The surface this nanobody covers on its target, a bacterial YdeI/OmpD-associated family protein, is built mainly from two helical stretches. One offers small side chains and accessible backbone, while the other sets leucines beside polar and charged residues. Every structure and outcome here is computed rather than measured, so all statements about binding are predictions.

Target sequence: MASTNRRDKNGRLKRKPVEMTPDIKQALESAGLRADFDHRPPHQRNEYVAWVTRADHPDIRAKRLNQMLDELGKGGLYMRADDPASRK

Starting nanobody: QLQLVESGGGLVQAGGSMRLSCAASGFTYIKLHGWHRQAPGKQRELVAKIHGGKTSYDDSVKGRFTISRDNTKNTVYLQMNSLKVEDTAVYYCAALEQTPTAIPAYWGQGTQVTVSS

Backbone model:
């Protein structure tokens, strides 16, 4: 962690990085997608984990995890948008 | 009880062939099947996977290994041809189950493949 400052220069609350949970970690490893995840920019990694873990309901969490795994597997996608840097 | 059981490993001479099987029992819907391997002192690595009917392979095994699935037996195979000494490893079957509320991962106990020169 390079920084733990929870506010930016404008006083707005920064989003705290969310620790990867066992379900996400095990899914990435089983699918052989851990390197694909690790090579994504820090913003994308943090947002994927936060997005999956902040789901209010288990069915929403599973759908979000499924989308993350699909986008990492296909490459070239991030949150349904084109991501040329991860194209395979 | 959810279970993955590998079989078919053993000793084979370089240049030979071997077929591994992974029988899955108790699963409702398997999103992804994979074969991983771990050589002594190395990290476990993905060798081959099937996801949504699409196959993919590590570059080190492309053209030599083939993953396939028999949906009627809920069994995944790894056909290994032109084996090399560097293919020596414990081979693990892996699966991701897709349920309405989770995507849990499962692993078999592994089967040893030893390729002799």
């Amino acid at each position: 962690m390079a920084s733990t400052n929870r506010r930016d220069k404008n006083g707005r609350l920064k989003r705290k990085p969310v620790e990867m949970t066992p379900d996400i970690k095990q899914a990435l490893e089983s699918a052989g997608l851990r390197a694909d995840f690790d090579h994504r920019p820090p913003h994308q990694r943090n947002e994927y984990v936060a997005w999956v873990t902040r789901a209010d309901h288990p069915d929403i969490r599973a759908k979000r995890l499924n989308q993350m795994l699909d986008e990492l597997g296909k490459g070239g996608l991030y949150m349904r948008a084109d991501d040329p840097a991860s194209r395979k | 009880q959810l279970q993955l059981v590998e079989s078919g490993g053993g000793l084979v001479q370089a240049g030979g062939s071997m077929r591994l099987s992974c029988a899955a029992s108790g699963f409702t819907y398997i999103k992804l099947h994979g074969w991983h391997r771990q050589a002594p002192g190395k990290q476990r690595e993905l060798v081959a996977k099937i996801h949504g009917g699409k196959t993919s392979y590590d570059d080190s095994v492309k053209g030599r290994f083939t993953i396939s699935r028999d949906n009627t037996k809920n069994t995944v195979y790894l056909q290994m041809n032109s084996l090399k000494v560097e293919d020596t490893a414990v081979y693990y079957c892996a699966a991701l189950e897709q349920t309405p509320t989770a995507i849990p991962a499962y692993w078999g106990q592994g089967t040893q493949v030893t390729v002799s020169s």

Numbering is sequential along each chain and follows no antibody scheme. At the start, the binder's framework and Leu96 in CDR3 lie against the first stretch, around target Ser30. Binder Lys31 in CDR1 and Ile103 in CDR3 meet the second, around target Asn66 and Leu69. Each variant is compared with the reference, the best design up to that point.

L32M, in CDR1, ranks better than the start and becomes the reference. Leucine rests against target Ala31, whereas methionine reaches both Ser30 and Ala31. Its longer, unbranched side chain probably adapts more easily to these small residues.

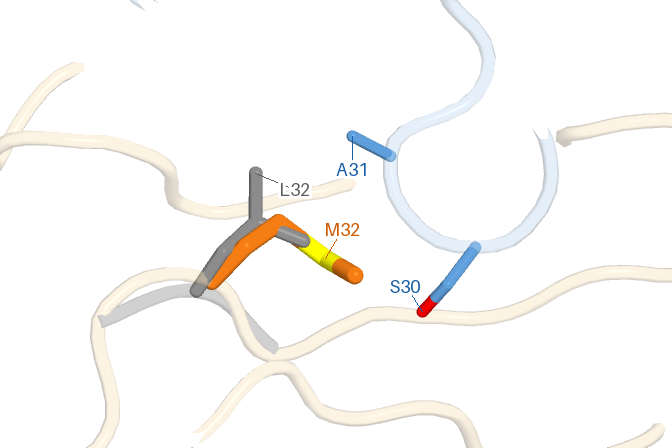
L32M beside target Ser30 and Ala31, with the old side chain in gray, the new one in orange and target residues in blue. Only one of the repeated predictions is pictured each time, with dashes for its possible hydrogen bonds; the text counts only contacts that most of the models share.

P100S/I103L, both in CDR3, is far inferior by the score. In the reference, Pro100 grazes target Pro58, Asp59 and Ala62, and Ile103 sits against Leu65, Asn66 and Leu69. The variant cannot be placed reliably on the target. A looser loop or altered side-chain branching could be responsible, but the pair does not separate them.

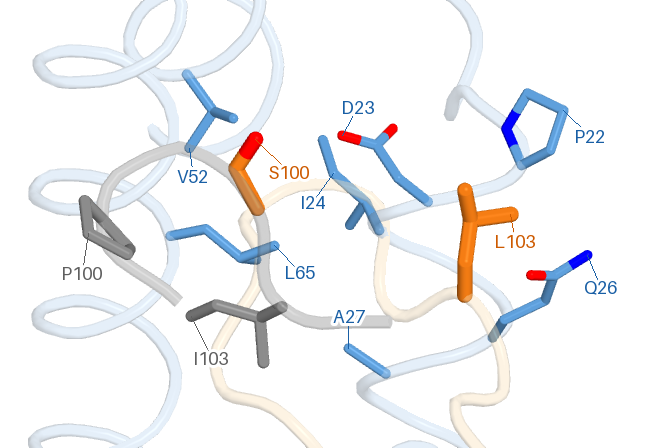
P100S/I103L overlaid on the reference pose, with target residues including Gln26, Ala27 and Leu65.

L96Q, in CDR3, underperforms severely in silico. Leucine covers target Ala27 and Ser30, and with glutamine no dependable binding arrangement emerges. A polar amide is likely a poor substitute where a hydrocarbon side chain lies against the helix.

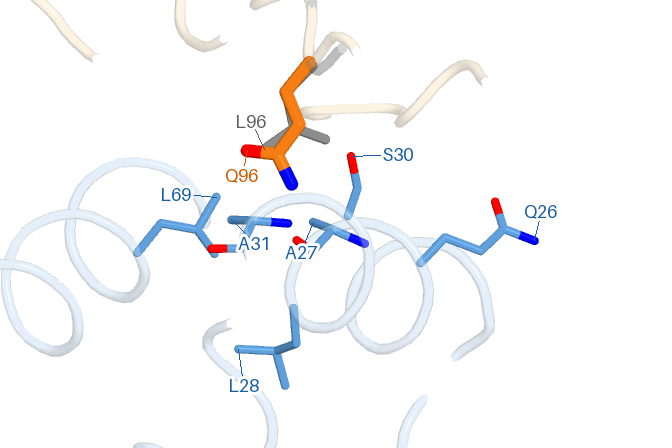
L96Q overlaid on the reference pose, with target residues including Ala27, Ser30 and Ala31.

The CDR3 pair A95K/T99A ranks much worse. Ala95 only brushes target Ser30, as Thr99 does target Ala62, and the variant's placement is uncertain. These light contacts do not explain so large a drop.

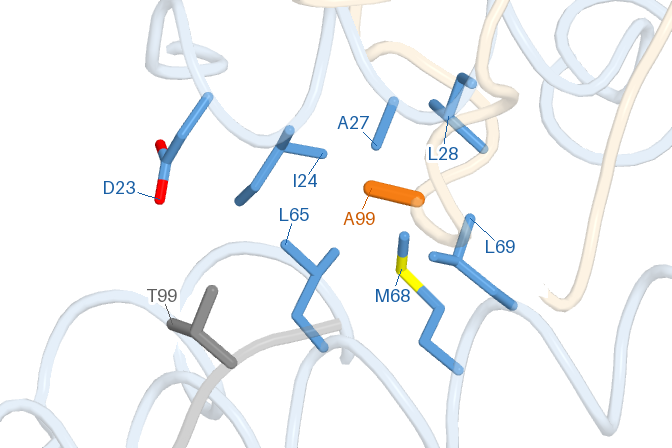
T99A overlaid on the reference pose, with target residues including Ala27, Leu65 and Leu69.

H51L/P100S, spanning CDR2 and CDR3, falls far below the reference by the score. His51 lies at the edge of target Leu33, Leu69 and Asp70, while Pro100 skims the area around target Pro58. No trustworthy complex is predicted, and this comparison alone cannot assign the loss to either mutation.

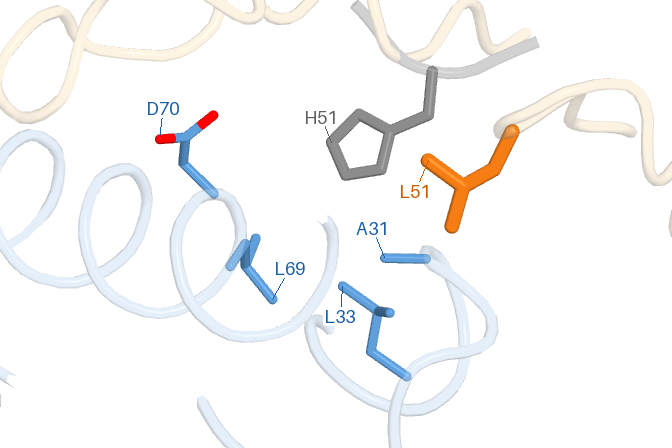
H51L with target Ala31, Leu33, Leu69 and Asp70.

M32H/A94N, in CDR1 and CDR3, ranks worse. Asn94 hydrogen-bonds to the backbone of target Ser30, a residue alanine scarcely reached, but His32 keeps only the Ala31 contact. Packing also disappears between binder His36 and target Ser30, binder Leu96 and target Ala27, and binder Ala105 and target Gln26. The added bond apparently fails to compensate for a looser fit along this helix.

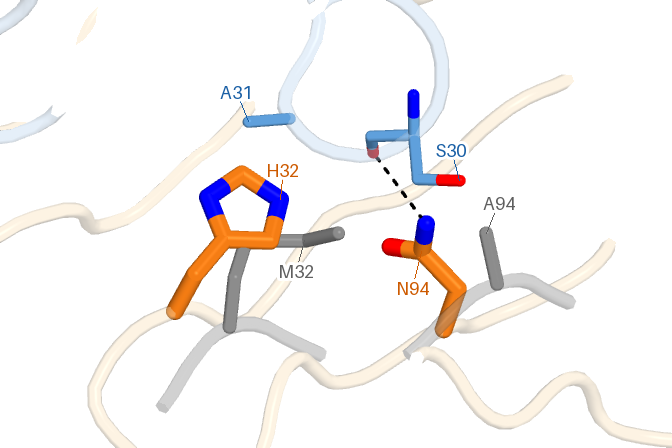
M32H/A94N with target Ser30 and Ala31.

G52S/K54R, in CDR2, outperforms the reference in silico and is carried forward with L32M. Neither position had a consistent target contact before. Ser52 now hydrogen-bonds to target Asp70, a natural partner for a hydroxyl. Arg54 lies against target Lys74, although this brings two positive charges close together. Either mutation could account for the gain at this stage.

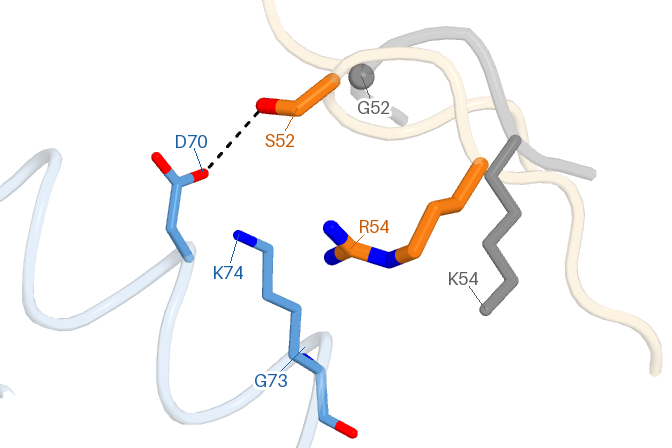
G52S/K54R with target Asp70, Gly73 and Lys74.

With R54S/T99V, in CDR2 and CDR3, the design ranks far worse. Ser54 gives up the contact with target Lys74, while Val99 touches target Ala62 as lightly as threonine did. Binder His51 also loses its packing against target Leu69, and Ser52 its bond to Asp70. This suggests a disturbed CDR2, without showing which mutation causes it.

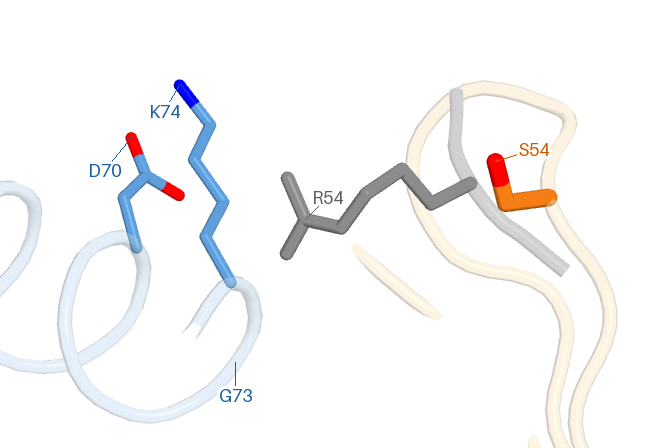
R54S with target Asp70, Gly73 and Lys74.

H51R, in CDR2, is greatly inferior by the score. Histidine rests on target Leu69 in this reference, and the arginine variant has no reliable docking geometry. A long, charged side chain may be hard to accommodate beside that leucine.

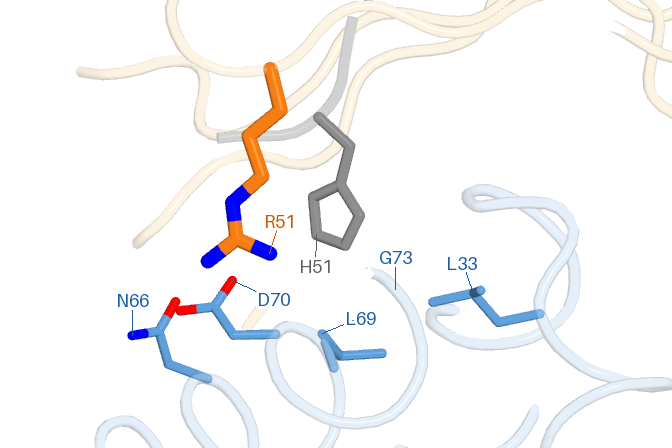
H51R overlaid on the reference pose, with target residues including Leu33, Leu69 and Asp70.

R54K, in CDR2, ranks about level, so the reference keeps arginine. Lysine makes no lasting target contact, removing both the packing against target Lys74 and the close approach of like charges. Because this variant retains Ser52, the earlier gain appears to come mainly from G52S.

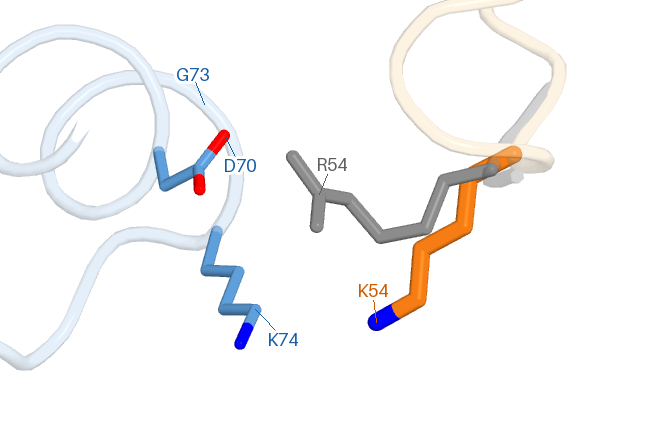
R54K with target Asp70, Gly73 and Lys74.

Y106L, in CDR3, underperforms by a wide margin in silico. Tyr106 has no persistent contact with the target, yet the variant cannot be positioned with confidence. The contacts offer no explanation, though the aromatic ring may support the loop's own shape.

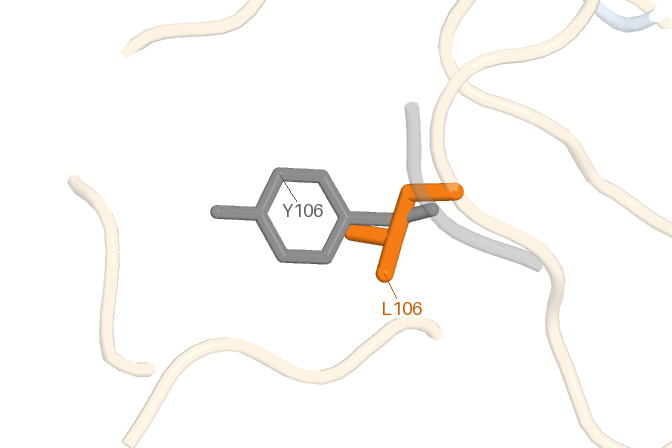
Y106L overlaid on the reference pose, with no target residue near enough to be drawn.

I103L/A105L, within CDR3, ranks much worse. Ile103 normally fits against target Leu65, Asn66 and Leu69, and Ala105 against target Gln26, but the variant yields no credible complex. Leucine may have an unsuitable shape at the first position or too much bulk at the second.

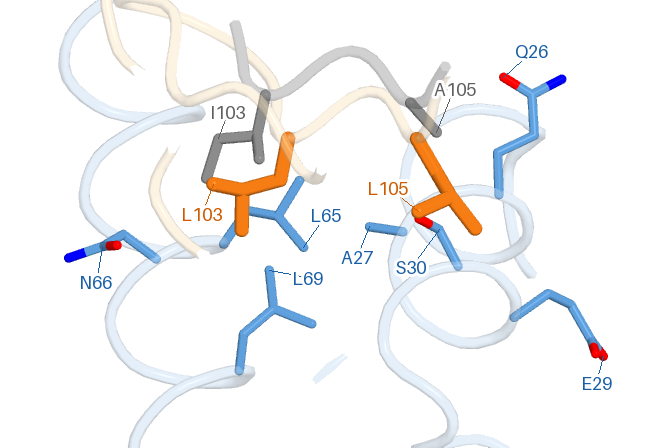
I103L/A105L overlaid on the reference pose, with target residues including Gln26, Leu65, Asn66 and Leu69.

R54K/I103V, in CDR2 and CDR3, is roughly equivalent by the score and is not retained. Lys54 again lets go of target Lys74. Val103 keeps target Leu65 and exchanges Asn66 and Leu69 for Ala62, while binder Gln98 gains packing against Asn66. Since R54K alone changes little, valine seems tolerated, perhaps because it shares isoleucine's branching next to the backbone.

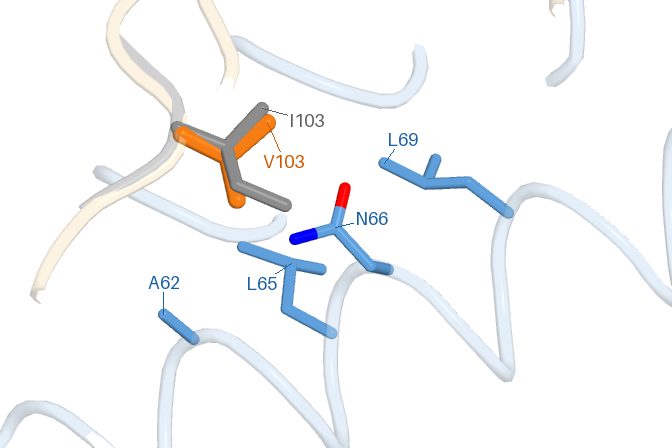
I103V with target Ala62, Leu65, Asn66 and Leu69.

R54E/L96I, in CDR2 and CDR3, underperforms heavily in silico. Arg54 had met target Lys74, and Leu96 target Ala27 and Ser30, but the new arrangement is too uncertain to read. Glutamate might be expected to suit a nearby lysine, yet any such benefit is invisible in this pair, and neither mutation can be blamed alone.

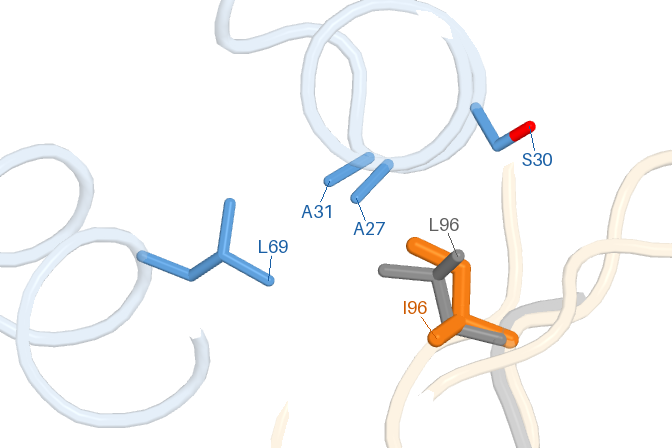
L96I with target Ala27, Ser30, Ala31 and Leu69.

H51L by itself, in CDR2, is superior by the score and joins the reference. Histidine packed against target Leu69, whereas leucine makes only glancing contact with Leu33, Leu69 and Gly73. Closer packing therefore does not explain the gain. A nonpolar side chain may simply suit these surroundings, which would also fit the result with arginine.

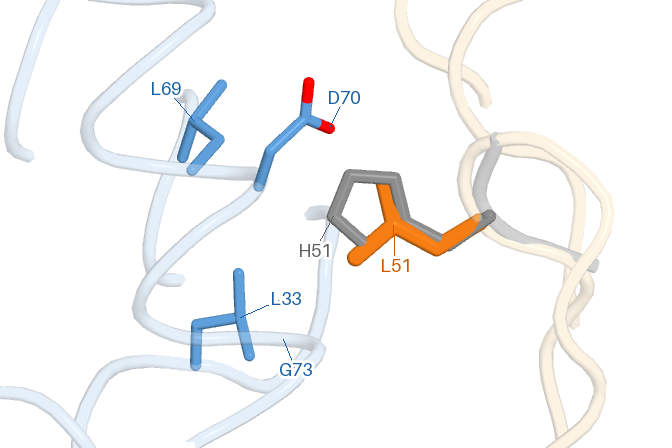
H51L with target Leu33, Leu69, Asp70 and Gly73.

P100S by itself, in CDR3, ranks far worse. Proline hardly engages target Pro58, Asp59 and Ala62, but serine leaves the complex poorly defined. The ring probably holds CDR3 in a useful shape. Its removal could also account for both earlier pairs containing P100S.

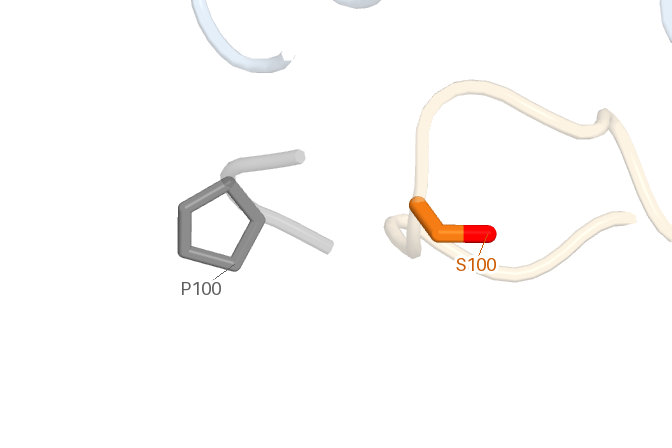
P100S overlaid on the reference pose, with no target residue within drawing range.

K49I/R54K, in CDR2, is inferior by the score. Lys49 hydrogen-bonds to the backbone of target Ala31, whereas isoleucine can only pack against that residue. Position 54 goes from resting on target Lys74 to grazing Gly73 and Lys74. Binder Gln98 gains packing with target Asn66, but Leu96 loses target Ser30. Given the earlier neutral result for R54K, the missing hydrogen bond is the likelier cause.

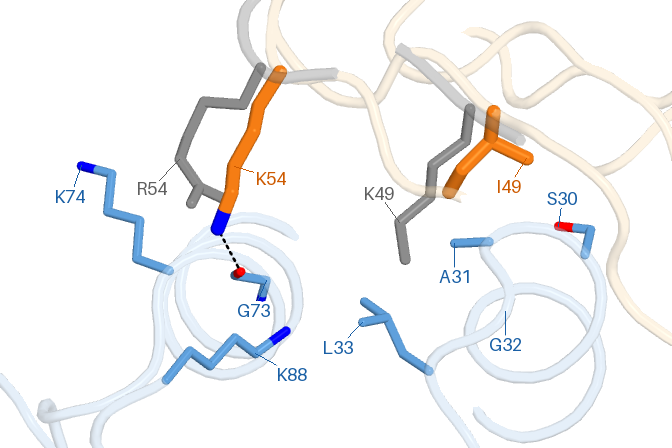
K49I/R54K with target residues including Ser30, Ala31, Gly73 and Lys74.

The best design overall carries L32M/H51L/G52S/K54R. It ranks far better than the start, and its interface is predicted with confidence.

Final nanobody: QLQLVESGGGLVQAGGSMRLSCAASGFTYIKMHGWHRQAPGKQRELVAKILSGRTSYDDSVKGRFTISRDNTKNTVYLQMNSLKVEDTAVYYCAALEQTPTAIPAYWGQGTQVTVSS

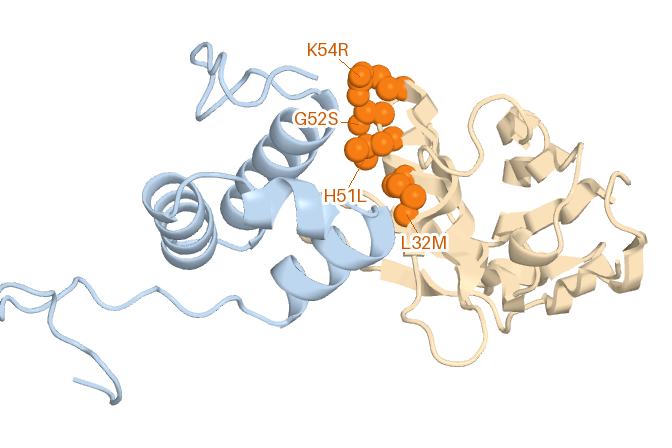
The final complex, with the target in pale blue, the binder in pale orange and side chains that differ from the start as orange spheres.

Against the target's Gln26 to Gly32 stretch, the predictions favor nonpolar cover from binder Met32 and Leu96, with His36 and Lys49 hydrogen-bonding to the target backbone. Binder Leu46, Ala105 and Trp107 complete that face, though none is varied alone. On the other helix, they favor a beta-branched isoleucine or valine at binder position 103, leucine at 51, and serine at 52 to engage target Asp70. Binder Lys31 forms a salt bridge to the same aspartate and, like Gln98, hydrogen-bonds to target Asn66, while binder Thr101 rests on target Pro58. Position 54 accepts arginine or lysine.

The predictions also favor keeping binder Pro100 and Tyr106, however little they touch the target. They argue against glutamine at 96 and arginine at 51 and, less certainly because the evidence comes from paired mutations, against leucine at 103 and isoleucine at 49.